# Reshaping a nanobody against a cyclic nucleotide-binding domain

Our starting nanobody lies across strands, a loop and a helix of its target, a cyclic nucleotide-binding domain-containing protein from Planctomycetota. All structures and binding effects here are model predictions, and experiments might show otherwise.

The target: MRLAGTTFKEAGKEFPKGTVLFKEGDVGTEMYLINSGEVKLSRKTIHGNVVLATLGFGEFFGEMSVITNKPRTVTAETISDCRLNVISKDILETLITGNPLVALSILKKLVFRLEDTYDLIEDLYIKHVKQDKLRNVS

The starting binder: EVQLLESGGGEVQPGGSLRLSCAASGFTKYRYYDHWYRQAPGKQREWVSTINRYGDIEYAESVKGRFTISRDNAKNTLYLQMSSLRAEDTAVYYCARLGMFGYPDKVWGQGTLVTVKP

Folding the sequences together gives this model.
């Protein structure tokens, strides 16, 4: 698995399906890189539990707490058997200092997530506008 | 609505080649994980290959060096180029697509049969 050309060979940990890696509100100082398997990110709302993302190989998560020093913003749970690299804040800082392209790789992936979020918002907005037009026919 | 449709399966001699296609339609235009899986008679469906949202590629060990996954975003089509085919590659091949936002859940094609003659 790669992060800006850095390969994390077979050093990842195995996590069985159904493992809760962290919960919304937890204090944590590590991020995760997915070598294999799928991880679900969710958040509780007044309308129930909302799945915000399903991430597969090549994705990272848990970075928000590492970068911002704030509690976990989501609950992360494996939805298959996973192999994950666990990257502490200290390790991440060392990686970035030794190769600034690590930081650019993280930024690029976050920008891609933001772009995809815009596309989803657009799709949801179009569906909402169509529903309003059907309701407002006079 | 969202749909995946495989094609390109057929019969082939050992050592032969086939190219599978998977046409995607109805999907929102963000980035997806695209997969090939296969299921031999009487066996569980097994993972073959994935191309992730960033274009990184992984293969099952049993197909490394023989199969090549690719994706044409302009045609919204996923491919699997299979070469050096063996009897154990005989299976129904499925494409699958997973979006980041938990919607849609992993979507499966109907499958295309590949038969490698003895």
């Amino acid at each position: 698995m790669r992060l800006a050309g850095t390969t994390f060979k077979e050093a990842g940990k195995e996590f069985p399906k159904g493992t809760v890696l962290f919960k919304e509100g937890d204090v944590g100082t590590e991020m995760y890189l997915i070598n294999s398997g799928e991880v679900k990110l969710s958040r509780k709302t007044i309308h129930g539990n909302v799945v915000l993302a399903t991430l597969g190989f090549g994705e990272f998560f848990g970075e928000m707490s590492v970068i911002t020093n704030k509690p976990r913003t989501v609950t992360a749970e494996t939805i298959s058997d996973c192999r994950l690299n666990v990257i502490s804040k200290d390790i991440l800082e060392t990686l970035i200092t030794g190769n600034p392209l690590v930081a650019l790789s993280i930024l690029k992936k976050l920008v891609f997530r933001l772009e995809d979020t815009y596309d989803l918002i657009e799709d949801l907005y179009i569906k909402h506008v169509k529903q309003d037009k059907l309701r407002n026919v006079s | 609505e969202v749909q995946l449709l495989e094609s390109g399966g057929g019969e082939v001699q050992p050592g032969g080649s086939l190219r599978l296609s998977c046409a995607a339609s109805g999907f929102t235009k963000y980035r997806y994980y695209d997969h090939w899986y296969r299921q031999a008679p009487g066996k569980q469906r097994e993972w073959v290959s994935t191309i992730n949202r960033y274009g990184d590629i992984e293969y099952a060990e049993s197909v490394k060096g023989r199969f090549t996954i690719s994706r044409d975003n302009a045609k919204n089509t996923l491919y699997l180029q299979m070469s050096s085919l063996r009897a154990e590659d005989t299976a129904v091949y499925y494409c699958a697509r997973l979006g980041m936002f938990g919607y849609p859940d992993k979507v499966w094609g109907q499958g295309t049969l590949v038969t490698v003659k003895p």

We number each chain sequentially, without an antibody scheme. The binder's CDR1 meets an acidic helical stretch, with Arg31 pairing with target Glu115 and Asp116. CDR2 gathers around target Phe57, while binder Tyr33, Arg53 and Tyr54 converge on target Glu59. CDR3 reaches from the target's strand at Thr54 to its helix at Leu120.

## Trial 1: Asn52Tyr/Tyr54Glu

We begin with Asn52Tyr/Tyr54Glu, which is predicted to be strongly deleterious. No reliable pose emerges, so contacts cannot explain why. Originally, Asn52 hydrogen-bonds to the backbone of target Phe57 and Tyr54 to target Glu59, making crowding and charge repulsion plausible suspects.

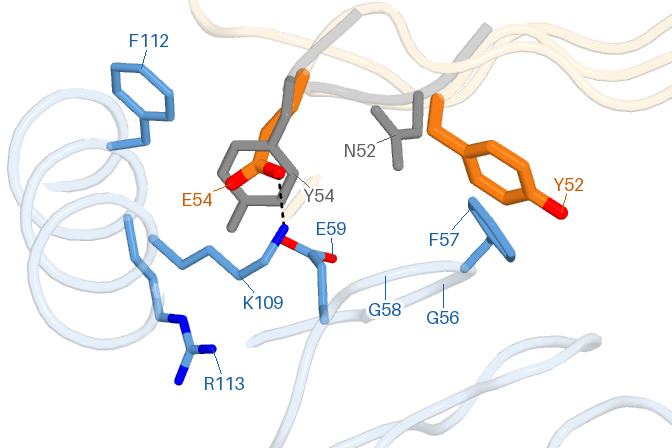
Asn52Tyr/Tyr54Glu near target Phe57 and Glu59, with old side chains gray, new ones orange and target residues blue. In every panel, a dashed line is a polar contact in that particular model; the text counts only contacts that most of the models share.

## Trial 2: Tyr33Asn/Asn52Gly

With Tyr33Asn/Asn52Gly, the nanobody is predicted to bind worse than the start. Asn33 still reaches target Glu59 but gives up the tyrosine's contacts with target Gly56. Glycine, lacking a side chain, loses the hydrogen bond to target Phe57. New bonds elsewhere apparently do not compensate.

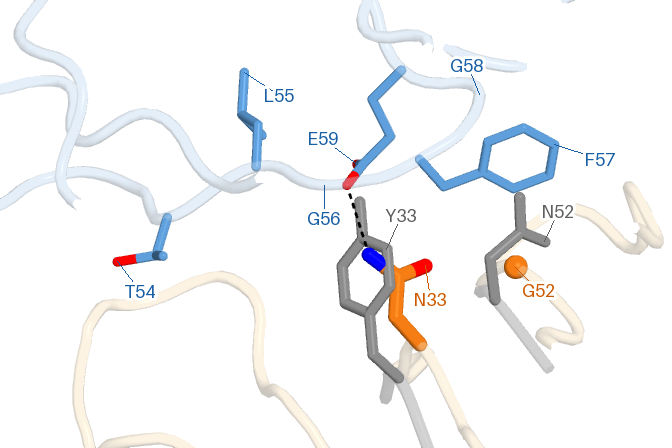
Tyr33Asn/Asn52Gly beside target Gly56, Phe57 and Glu59.

## Trial 3: His35Arg/Tyr54Asp

His35Arg/Tyr54Asp gives a predicted loss. Both newcomers form salt bridges, Arg35 with target Glu38 and Asp54 with target Lys109. But the tyrosine's contacts with target Glu59 and Phe112 disappear, and packing around target Phe57 thins. Charge pairing may be a poor trade for that fit.

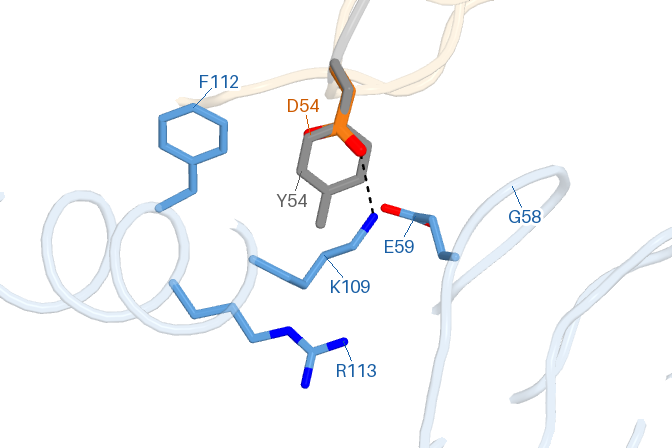
Tyr54Asp among target Glu59, Lys109 and Phe112.

## Trial 4: Asp56Glu/Glu58Lys

Next, Asp56Glu/Glu58Lys is predicted to improve binding. Both positions still rest against target Phe57. Glu56, a methylene longer than aspartate, now forms a salt bridge with target Lys109, and Lys58 hydrogen-bonds to the side chain and backbone of target Asn35. Either addition could matter, and this design replaces the start as the current lead.

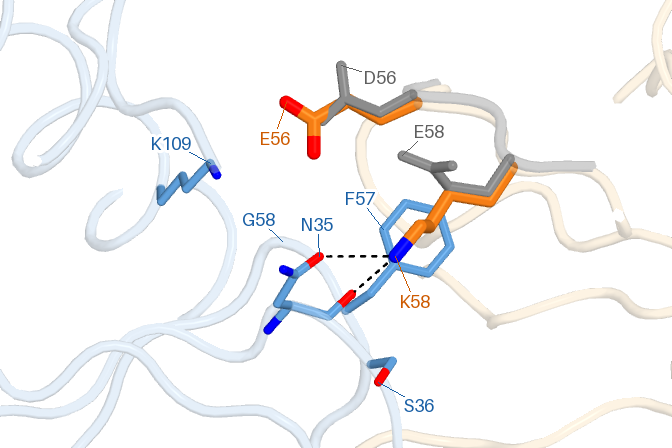
Asp56Glu/Glu58Lys with target Asn35, Phe57 and Lys109.

## Trial 5: Tyr30Lys/Pro104Ser

Tyr30Lys/Pro104Ser is predicted to be neutral. Position 30 trades packing against target Asp116 for a salt bridge with target Asp119, while Ser104 only grazes target Thr54. Neighboring contacts come and go, perhaps cancelling out, and we keep the current lead.

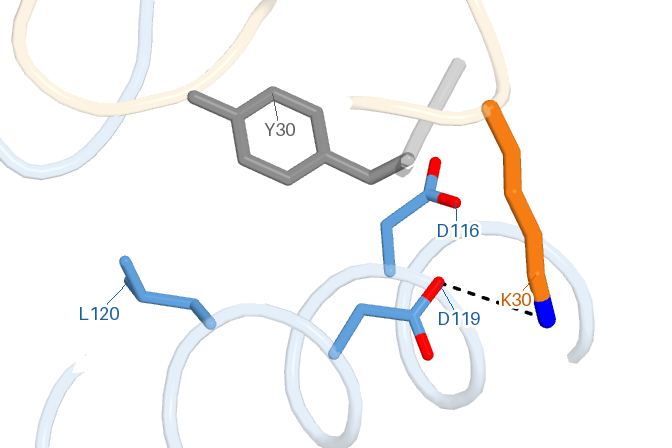
Tyr30Lys near target Asp116, Asp119 and Leu120.

## Trial 6: Tyr30Lys/Leu98Arg

For Tyr30Lys/Leu98Arg we see a predicted gain. Leucine simply lies against target Glu38 and Thr54, whereas arginine forms a salt bridge with the former and hydrogen-bonds to the latter's backbone. Binder Lys30 and Lys29 pair with target Asp119 and Asp123, respectively.

Those lysine pairings also appear in trial 5, which points toward Arg98, although neither mutation is tested alone. Both enter the current lead.

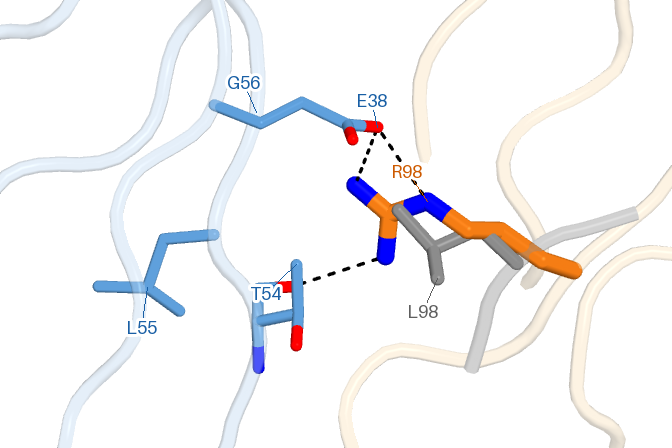
Leu98Arg beside target Glu38 and Thr54.

## Trial 7: Tyr33Thr/Gly102Pro

Tyr33Thr/Gly102Pro is predicted to impair binding. Pro102 finds a new contact with target Leu120, but threonine loses the tyrosine's hold on target Gly56 and Glu59, probably for lack of reach. The pose shifts, and binder Tyr54 also loses its hydrogen bond to that glutamate.

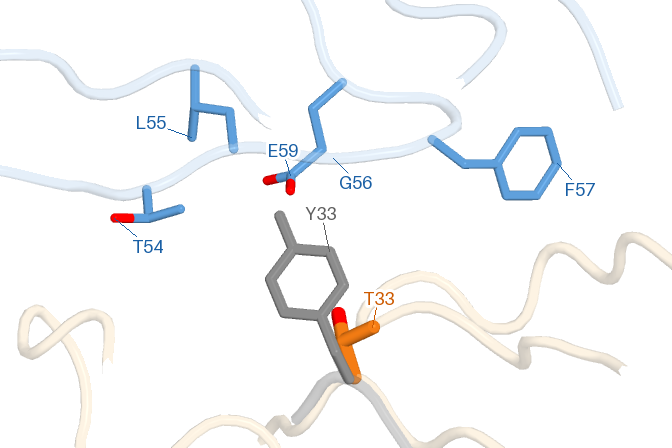
Tyr33Thr with target Gly56, Phe57 and Glu59.

## Trial 8: Arg31His/Tyr54Asn

The Arg31His/Tyr54Asn variant is predicted to bind worse. Histidine, usually uncharged, replaces arginine's salt bridges to target Glu115 and Asp116 with hydrogen bonding and packing. Asn54 still touches target Phe112 but loses target Glu59 and Lys109. Either change could be responsible.

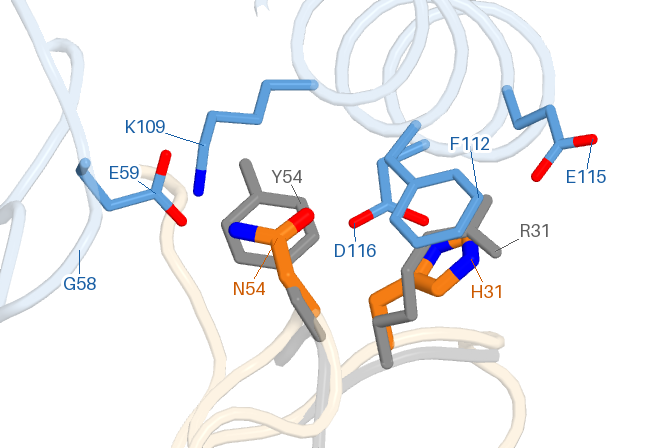
Arg31His/Tyr54Asn near target Glu59, Phe112, Glu115 and Asp116.

## Trial 9: Tyr103Pro/Pro104Ser

Now take Tyr103Pro/Pro104Ser, which is predicted to be beneficial. Position 103 leaves target Leu120 for target Val51, and its backbone hydrogen-bonds to target Thr54. Notice the unchanged binder Gly102, which now makes main-chain hydrogen bonds with target Leu52 and Thr54.

Ser104 itself makes little contact, so moving the proline may work by shaping CDR3 to lie along the target strand. We carry both mutations into the current lead.

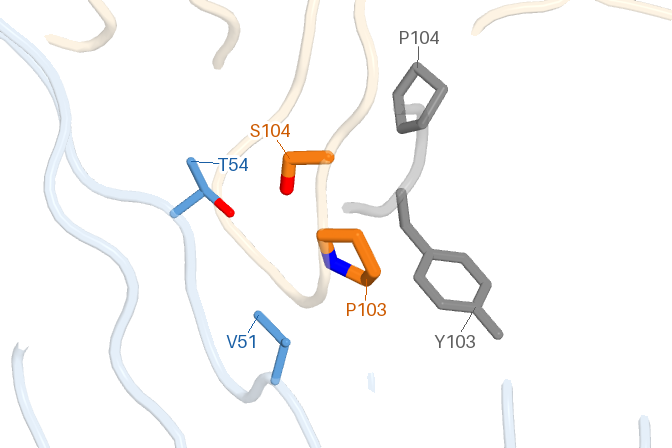
Tyr103Pro/Pro104Ser near target Val51 and Thr54, with the old binder laid onto the new pose.

## Trial 10: Lys58Ile/Arg98Tyr

A predicted loss follows from Lys58Ile/Arg98Tyr. Isoleucine stays against target Phe57, but its hydrocarbon side chain cannot hydrogen-bond to target Asn35. Tyr98 offers target Glu38 a hydrogen bond in place of a salt bridge. Both sites give up a long, positively charged donor, and we cannot separate their effects.

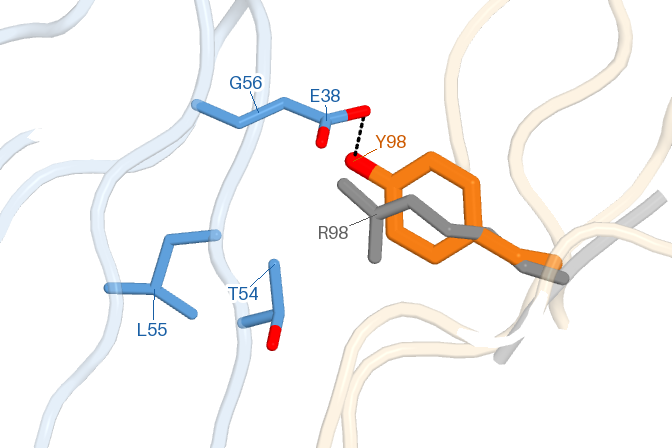
Arg98Tyr beside target Glu38 and Thr54.

## Trial 11: Arg31Lys/Met100His

Arg31Lys/Met100His is predicted to be deleterious. Lysine keeps the salt bridge to target Asp116 but loses target Glu115, suggesting that arginine's broad, forked tip spans these acids better. His100 preserves the backbone bond to target Thr54, yet abandons methionine's packing against target Leu55 and Arg113 to engage Asp116 on the same helix as the latter.

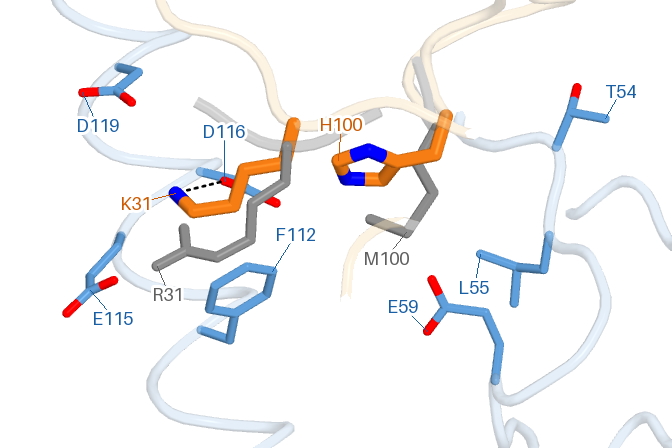
Arg31Lys/Met100His with target Leu55, Glu115 and Asp116.

## Trial 12: Arg31Tyr/Arg98Gly

Arg31Tyr/Arg98Gly brings a large predicted loss. Neither replacement keeps a steady contact, so the salt bridges to target Glu115, Asp116 and Glu38 from these positions vanish. Binder Lys30 also lets go of the helix. Removing charged anchors on separate patches probably loosens the whole interface.

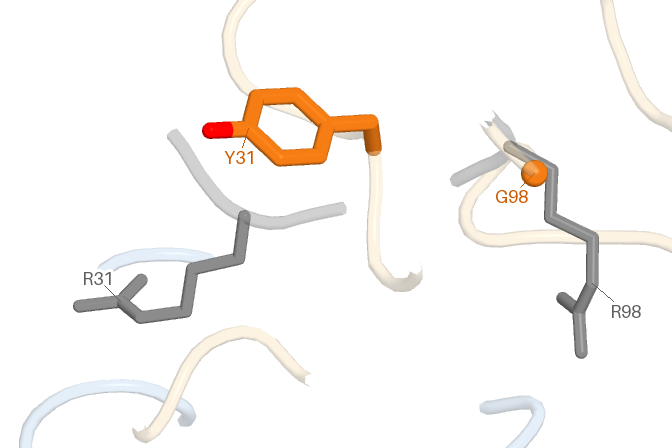
Arg31Tyr/Arg98Gly, with the old binder laid onto the new pose and no target residue near enough to draw.

## Trial 13: Thr28Trp/Asn52Tyr

With Thr28Trp/Asn52Tyr, the design is predicted to bind far worse. Trp28 finds no stable partner, and Tyr52 touches target Phe57 without asparagine's hydrogen bond to its backbone. Charge pairs along the helix also rearrange. Asn52Tyr appears in trial 1 too, which casts suspicion on it without isolating it.

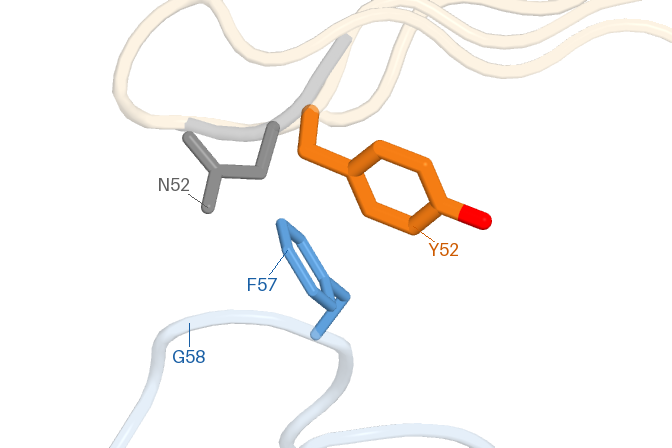
Asn52Tyr beside target Phe57 and Gly58.

## Trial 14: Asn52Val/Ser104Gln

Asn52Val/Ser104Gln is predicted to impair binding severely. Gln104 loses only a glancing contact with target Thr54. Valine, close to asparagine in size, still packs against target Phe57 but cannot supply the hydrogen bond. Glycine, tyrosine and valine all forfeit that bond, suggesting position 52 needs its small amide.

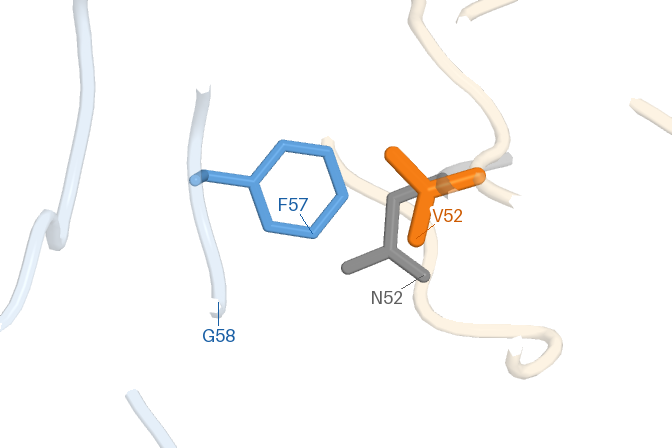
Asn52Val next to target Phe57 and Gly58.

## Trial 15: Arg98Lys/Phe101Val

For Arg98Lys/Phe101Val, the result is a predicted loss. Lysine retains the salt bridge to target Glu38 and the hydrogen bond to target Thr54. Valine, though, touches only target Leu120, where phenylalanine also covers target Asp116 and Thr117. Binder Gly102 and Pro103 lose their bonds to target Thr54, so the larger side chains may help position CDR3.

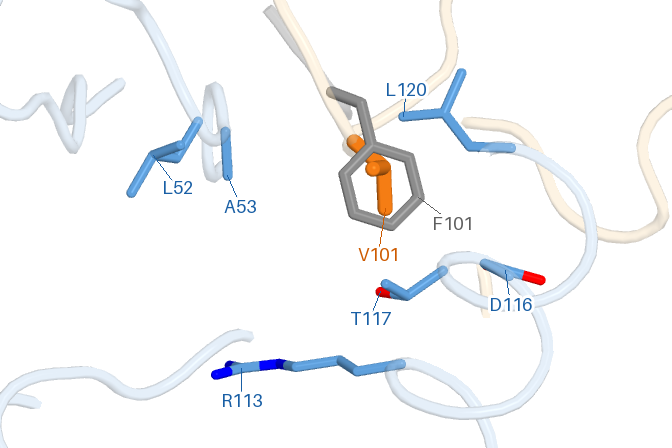
Phe101Val among target Asp116, Thr117 and Leu120.

## Trial 16: Tyr33Leu/Ile57Leu

Tyr33Leu/Ile57Leu is predicted to be strongly deleterious. Binder position 57 hardly meets the target before or after. Leu33 lacks the hydroxyl that bonds to target Gly56 and Glu59, and the pose shifts. Asparagine, threonine and leucine each appear to miss tyrosine's combination of reach and polarity.

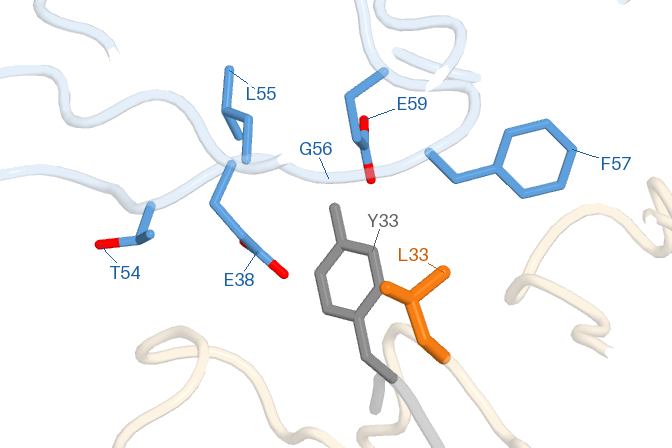
Tyr33Leu near target Glu38, Gly56, Phe57 and Glu59.

## What this target wants

The best design comes from trial 9 and is predicted to bind far better than the start, with a confidently modelled interface. It carries Tyr30Lys/Asp56Glu/Glu58Lys/Leu98Arg/Tyr103Pro/Pro104Ser.

Its sequence: EVQLLESGGGEVQPGGSLRLSCAASGFTKKRYYDHWYRQAPGKQREWVSTINRYGEIKYAESVKGRFTISRDNAKNTLYLQMSSLRAEDTAVYYCARRGMFGPSDKVWGQGTLVTVKP

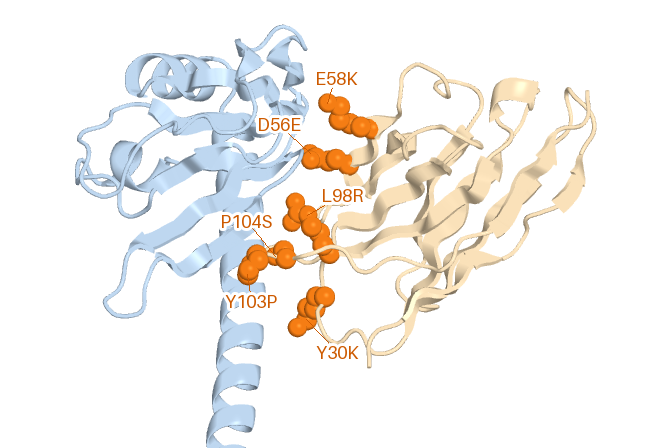
The final complex, with the target pale blue, the binder pale orange and side chains that differ from the start as orange spheres.

Because mutations come in pairs, individual preferences remain inferences. The predictions favor positive binder residues facing the target's acids: Lys29, Lys30 and Arg31 along the helix, and Arg98 at target Glu38. Around the target's Gly56 to Glu59 segment, they favor binder tyrosines at 33 and 54 and asparagine at 52, with long, charged Glu56 and Lys58 reaching outward. In CDR3, they favor hydrophobic Met100 and Phe101, followed by Gly102 and Pro103 bonding through their backbones to the target strand.

They disfavor shrinking those aromatic residues, removing the arginines, or replacing a hydrogen-bonding side chain with one that merely fills the space.